A helical glutamate, set between a hydrophobic patch and neighbouring acidic residues, was the most distinctive residue of this site on a bacterial antitoxin SocA-like Panacea domain-containing protein. A 94-residue minibinder was modelled against it, reaching also to a proline-rich tail. All structures and binding changes here came from computation, with none measured in the lab.

Target: MATVRDVATYLLVMQDEDAGERITNLKLQKLCYYAQGFNLALFGKPLFEERIEAWEHGPVVPMLYHSYKMHGWSGIPIPEHFDADALSPDERGVVDEVAEVYGQFSAWKLRDMTHAEPPWKDTERGEAISHHAMQAYFSQHIVPPPAAIS

Starting binder: LKEEFLEAAERLREVRDDNTIAASKEARRLRRRLVELLAEIAEDGSLSLEEAEEIEEKLGEILREDPGAQIVFAGEGADARRRFDEYLEALRRR

This is the structural model for those sequences.
Amino acid sequence: MATVRDVATYLLVMQDEDAGERITNLKLQKLCYYAQGFNLALFGKPLFEERIEAWEHGPVVPMLYHSYKMHGWSGIPIPEHFDADALSPDERGVVDEVAEVYGQFSAWKLRDMTHAEPPWKDTERGEAISHHAMQAYFSQHIVPPPAAIS
Amino acid sequence: LKEEFLEAAERLREVRDDNTIAASKEARRLRRRLVELLAEIAEDGSLSLEEAEEIEEKLGEILREDPGAQIVFAGEGADARRRFDEYLEALRRR
Repeated sequence: MATVRDVATYLLVMQDEDAGERITNLKLQKLCYYAQGFNLALFGKPLFEERIEAWEHGPVVPMLYHSYKMHGWSGIPIPEHFDADALSPDERGVVDEVAEVYGQFSAWKLRDMTHAEPPWKDTERGEAISHHAMQAYFSQHIVPPPAAIS
Repeated sequence: LKEEFLEAAERLREVRDDNTIAASKEARRLRRRLVELLAEIAEDGSLSLEEAEEIEEKLGEILREDPGAQIVFAGEGADARRRFDEYLEALRRR
């Protein structure tokens, strides 16, 4: 079981220096949300235990938000160090593809996307987005292994 | 094309267990390369049934072993996967 800080540090370390735009605090919150959703869909258990709340501008992990608040609207620097063993290979695979697929969008585009999706949309503002809601929604966005299982 | 797919799949298996930034970036590239190759295989349509079944088996192994592949083939790779499945089904009906 990772922490949301482990996931966030990994996402920040994986930033492409040549992409020209760094991950902001707002974008980091959305990427962590999507990583949790896919992990629940794939494994039926959370990637991290920290709660995600439905704020006005989309899903937020409050503890993580406050950890990066000093950067305001600016990009978060790429960390110099991270614990290479903080995420398992399976967890890294999830976070990698979330970063690839959703990392291409701006923070406000991600916000708009989350506003249209049931987990945030059906959660009262300020309340926790349930693991059940995330699992149900994101299970429609994975491909289970087909015939080779037999 | 088949050999390229099988080589990329085996390389992905190798790098996903490597705990470095470079390996993680390579794994991301390889997942997209697999999508591209699967689409090219389905479009080309030159594989025998036995060869196409070998691709299907390898893809199944990847999907069981790599959660990232389950995400990619549900999104960016969904069309490639669907077209390959149709191609394979057509071969089986001959």

The first step was Arg28His + Ile71Thr. The binder's helical Arg28 had paired with the target's Glu100, while its loop residue Ile71 lay against Phe38, Leu42, Val94 and that central glutamate, Glu97. The predicted call was that binding was sharply down. No reliable pose emerged, perhaps because histidine weakened the charge pairing and threonine brought polarity to the hydrophobic patch.

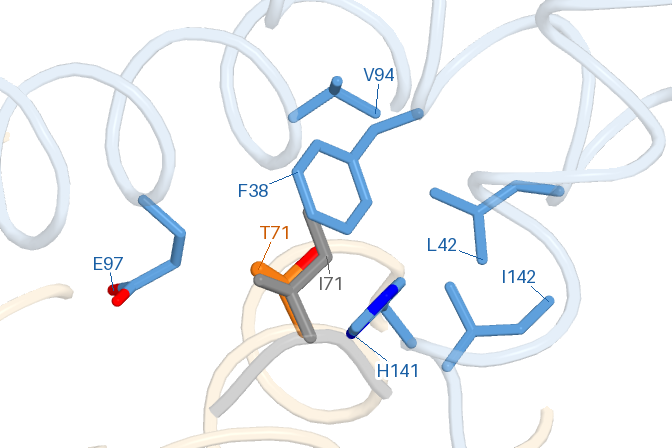
Ile71Thr overlaid on the earlier pose near Phe38, Leu42, Val94 and Glu97, with the old side chain gray, the new orange and target residues blue. Here and below, any dashes link polar atoms that lie close in one sampled model; a bond that most other predictions lack is treated as absent in the text.

Next came Asp17Ala + Glu56Ala. The binder's loop residue Asp17 had grazed the target's Pro89 and Arg92; helical Glu56 had no lasting contact. Once these replacements were made, the predicted interaction was strengthened. Neither alanine held a contact, though binder Pro67 gained target Leu42. Shedding negative charge may have suited this acidic site. The variant became the parent sequence.

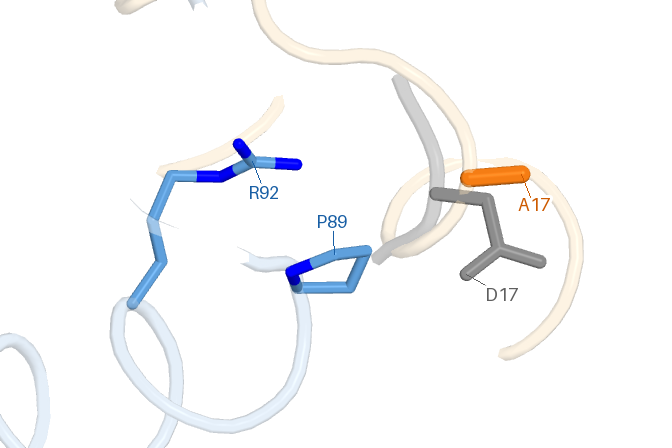
Asp17Ala beside the target's Pro89 and Arg92.

Arg31Gln + Leu63Gly changed two helical residues: Arg31 had formed a salt bridge with the target's Glu97, and Leu63 had rested on Val143, Pro145 and Pro146. Modelled engagement faded steeply. The binder could not be placed with confidence, plausibly because glutamine lacked the charge and glycine offered the tail no side chain.

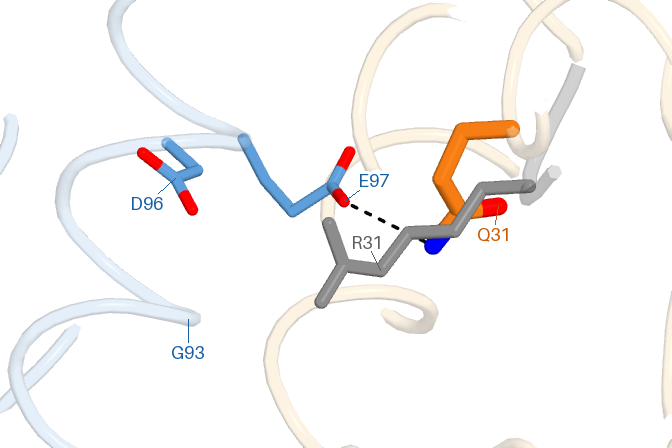
Arg31Gln near the target's Gly93, Asp96 and Glu97.

In Ser24Val + Arg64Gln + Val72Phe, the original residues had respectively hydrogen-bonded to the target's Tyr10, leaned on Pro145 and touched Glu97. Predicted binding was severely impaired. With no dependable pose, the lost hydroxyl and the bulkier loop residue were only possible causes.

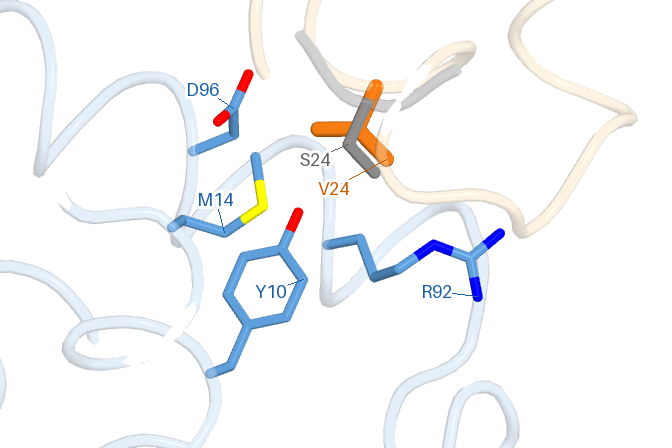
Ser24Val among the target's Tyr10, Met14, Arg92 and Asp96.

Lys25Tyr + Arg32Leu + Val72Asp followed. On the binder's second helix, Lys25 had covered target Met14 and Arg32 had paired with Glu97, which Val72 also touched. With these replacements, computed binding went far down. The pose was unresolved; removing positive charges while putting aspartate beside Glu97 probably worked against the acidic surface.

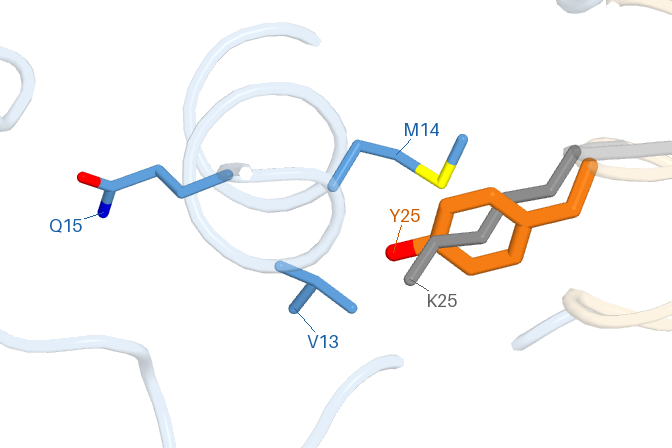
Lys25Tyr beside the target's Val13, Met14 and Gln15.

Asn19Met + Arg64Leu altered a loop asparagine that had touched the target's Ala84 and hydrogen-bonded to Asp85, and the arginine on Pro145. The model's call was that binding was down. Met19 moved to target Pro89 and Arg92, and Leu64 kept Pro145, but binder Leu63 lost Pro146. Methionine's inability to replace the Asp85 hydrogen bond may have contributed.

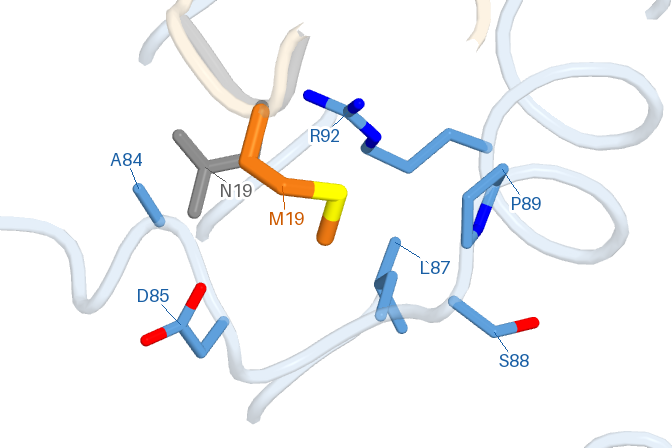
Asn19Met near the target's Ala84, Asp85, Pro89 and Arg92.

Ile21Gln + Lys25Glu + Arg32Trp all fell on the second helix. Ile21 had nestled among the target's Tyr10, Val13, Met14 and Phe82, with Lys25 on Met14 and Arg32 at Glu97 and Glu100. Once they were replaced, the modelled interaction was badly undermined. No clear pose remained, consistent with a polar group entering a greasy patch and a loss of favourable charge.

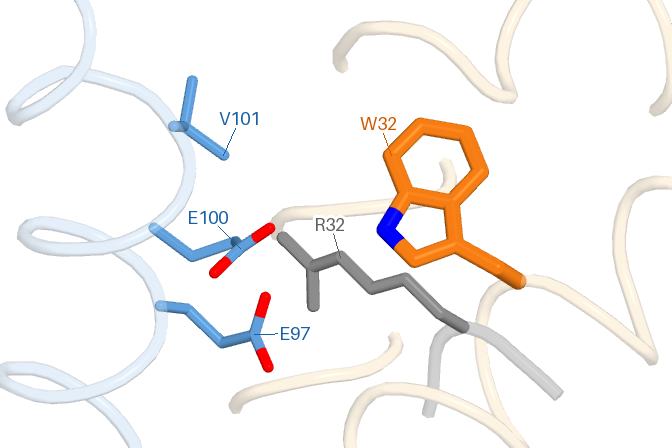
Arg32Trp near the target's Glu97, Glu100 and Val101.

Arg16Lys + Ile71Val + Arg81Phe involved the first helix's salt bridge to target Asp90, the isoleucine on the hydrophobic patch, and the fourth helix's contact with Val143. Predicted engagement faded. Lys16 kept the bridge and Phe81 kept Val143, but Val71 no longer reached Leu42 or Val94, suggesting that it underfilled the patch.

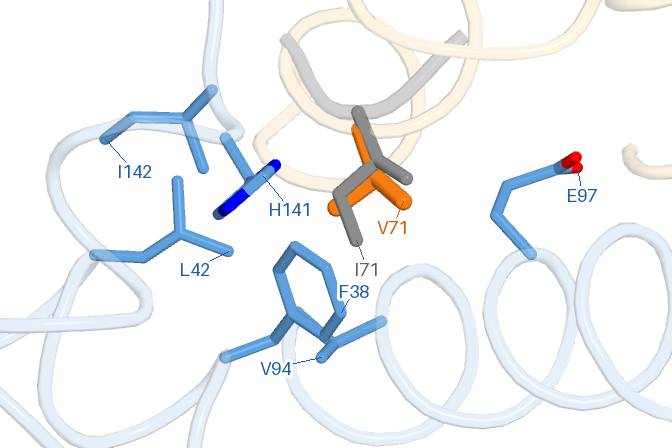
Ile71Val against the target's Phe38, Leu42, Val94 and Glu97.

Lys25Met + Ile71Tyr + Ala74Leu replaced the residues on the target's Met14, the Phe38 patch and Ile142, respectively. Computed binding was greatly impaired. No trustworthy pose formed, and the two larger loop residues may have crowded the surface.

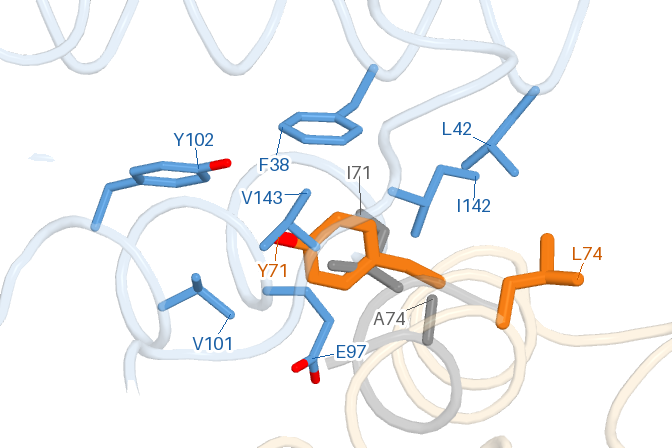
Ile71Tyr + Ala74Leu near the target's Phe38, Leu42, Glu97 and Ile142.

In Lys25Glu + Leu63Pro + Ala74His, the old side chains had met the target's Met14, proline-rich tail and Ile142. With this combination, predicted binding dropped steeply. The model found no settled arrangement; proline could have distorted the third helix, and glutamate added charge of the target's own sign.

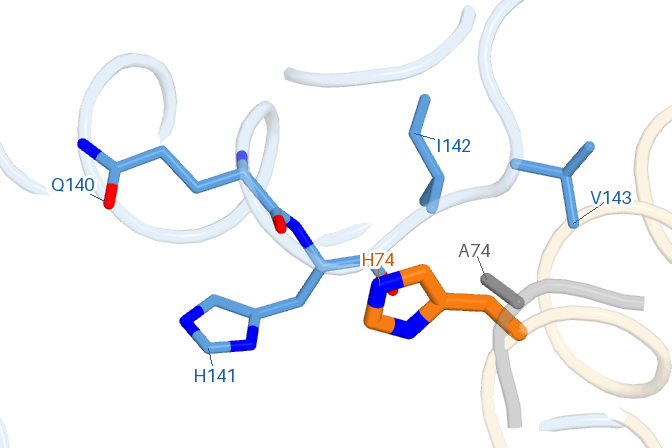
Ala74His beside the target's Gln140, His141, Ile142 and Val143.

Arg16Lys + Ile71Thr revisited the Asp90 salt bridge and the target's hydrophobic patch. The computed call was that binding was far down. The pose became uncertain. Since Lys16 had held its bridge alongside Val71, and both Thr71 variants lacked a reliable pose, threonine was the likelier cause.

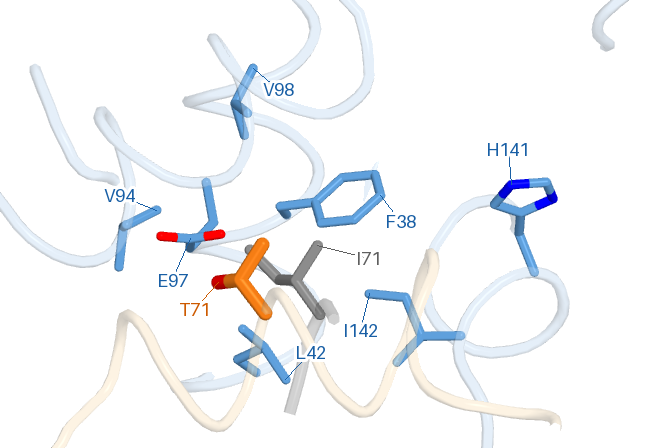
Ile71Thr near the target's Phe38, Leu42, Val94 and Glu97.

Glu14Ala + Ala69Ser + Phe73Glu changed residues with little hold on the target: helical Glu14 and loop Ala69 had no persistent contacts, and Phe73 only brushed Val143. Once these replacements were made, the predicted interaction was greatly strengthened. Glu73 lay against target His141 and Val143, forming a backbone-to-backbone hydrogen bond with His141. Ser69 grazed Glu97, while Ala14 stayed clear.

The binder's loop had also reseated, with Ile71 pairing its backbone with target Val143 and Val72 reaching Phe38, Val101 and Tyr102. This strand-like fit may explain the gain, although no single replacement could be credited. The variant became the parent sequence.

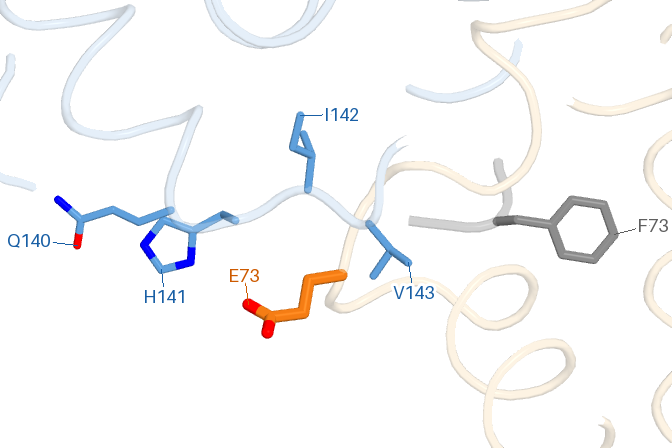
Phe73Glu beside the target's His141, Ile142 and Val143, with the old binder overlaid on the new pose.

Ile71Leu + Val72Leu + Arg81Leu changed both loop residues on target Phe38, along with an arginine that now hydrogen-bonded to the backbone of Val143 and Pro144. Modelled engagement faded sharply. Leu72 kept its packing, but Leu71 retained only the backbone bond to Val143, and Leu81 merely skimmed Ile149. Side-chain shape at 71 and hydrogen bonding at 81 probably both mattered.

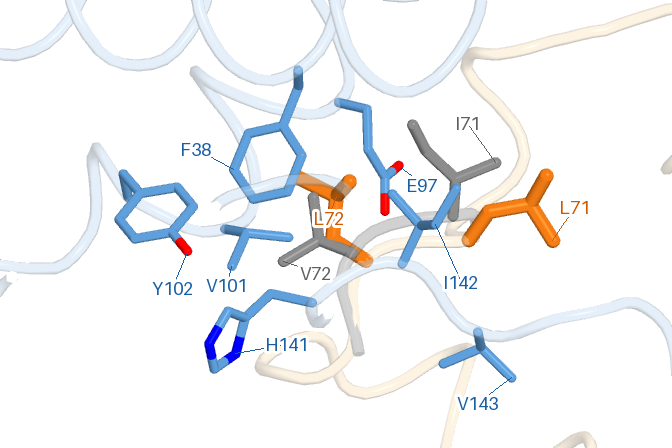
Val72Leu + Ile71Leu near the target's Phe38, Glu97, Tyr102 and Val143.

Leu63Met + Val72Ile + Glu73Asp made conservative changes to residues on the target's Pro145 and Pro146, the Phe38 and Tyr102 surface, and His141, respectively. Predicted binding was heavily impaired. Met63 kept only Pro145, Ile72 moved to Val143, and Asp73 turned to Val101, losing the His141 bond. The loop had apparently slipped out of register.

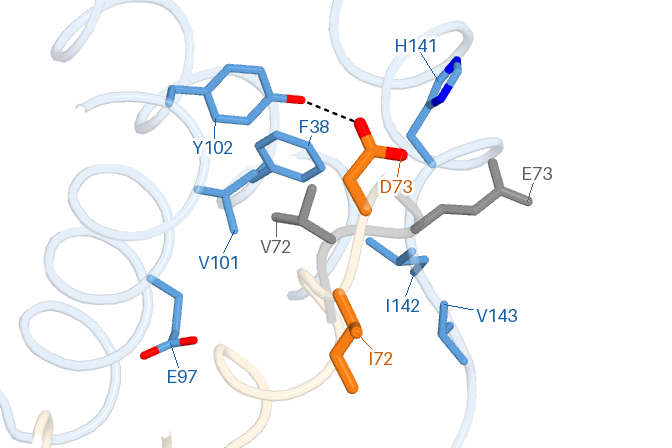
Val72Ile + Glu73Asp among the target's Phe38, Val101, His141 and Val143.

Before Arg32Ala + Val72Leu + Ala78Arg, Arg32 had paired with target Glu100, Val72 had sat against Phe38, and helical Ala78 had touched Val143. With these replacements, computed binding fell a long way. None of the new residues kept a stable contact, and the loop lost its backbone bonds to His141 and Val143. Because Leu72 had stayed in contact earlier, the bulky Arg78 or the missing salt bridge may have dislodged it.

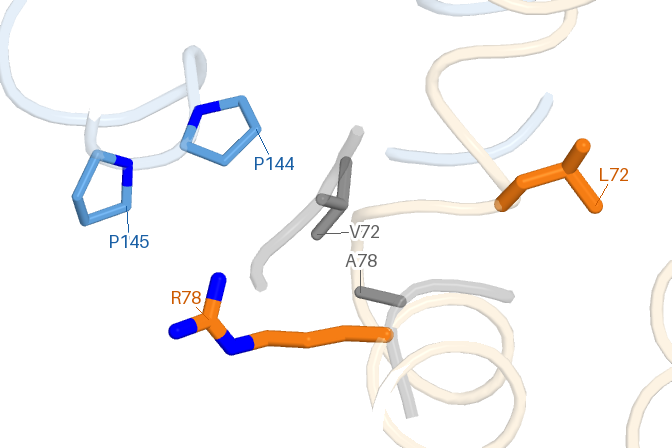
Val72Leu + Ala78Arg with the target's Pro144 and Pro145, the old binder overlaid on the new pose.

In Ser24Asp + Ser69His + Arg81Met, Ser24 had touched target Tyr10 and Met14 and hydrogen-bonded to Arg92, Ser69 had grazed Glu97, and Arg81 had held the tail's backbone. The predicted call was that binding was sharply down. The pose shifted: Asp24 paired with Arg92, His69 bonded to Gly93's backbone, and Met81 lay on Pro146. These contacts apparently did not offset the lost tail hydrogen bonds and binder Arg16's separation from Asp90.

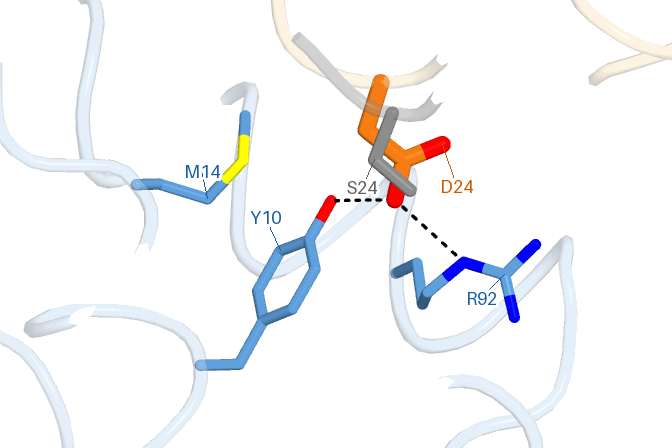
Ser24Asp among the target's Tyr10, Met14 and Arg92.

The best design overall carried Glu14Ala + Asp17Ala + Glu56Ala + Ala69Ser + Phe73Glu, with a confidently modelled interface and predicted binding far above the start.

Final binder: LKEEFLEAAERLRAVRADNTIAASKEARRLRRRLVELLAEIAEDGSLSLEEAEEIAEKLGEILREDPGSQIVEAGEGADARRRFDEYLEALRRR

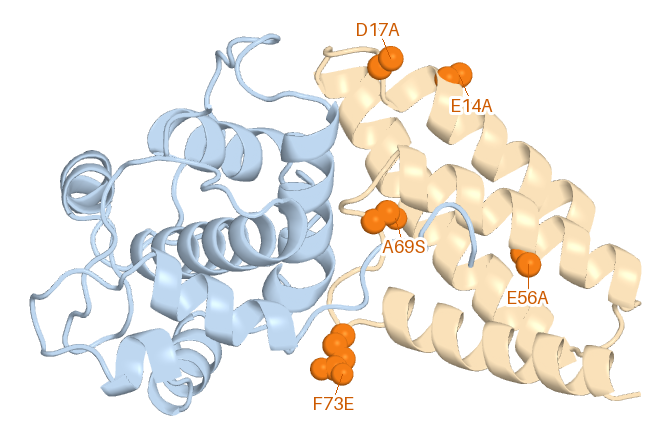
The final complex, with the target pale blue, the binder pale orange and side chains differing from the start as orange spheres.

Since every step combined replacements, preferences at single positions remained inferences. The predictions favoured a binder loop with isoleucine at 71 and valine at 72 covering the target's Phe38, Leu42, Val101 and Tyr102, and glutamate at 73, the loop's backbone bonding to Glu97, His141 and Val143. Along the target's tail, they favoured leucine at binder position 63, small alanine at 78 and arginines at 64 and 81. Elsewhere, binder Ile21 covered the patch around target Met14, Asn19 hydrogen-bonded to Asp85, and arginines at 16, 28, 31 and 32 met Asp90, Asp96 and Glu100.

The predictions argued against polar residues on the hydrophobic patches, stripping those arginines, glycine or proline at 63, and even conservative changes to the seated loop. Both predicted gains came from changing binder residues that had made little or no contact, while leaving the established anchors in place.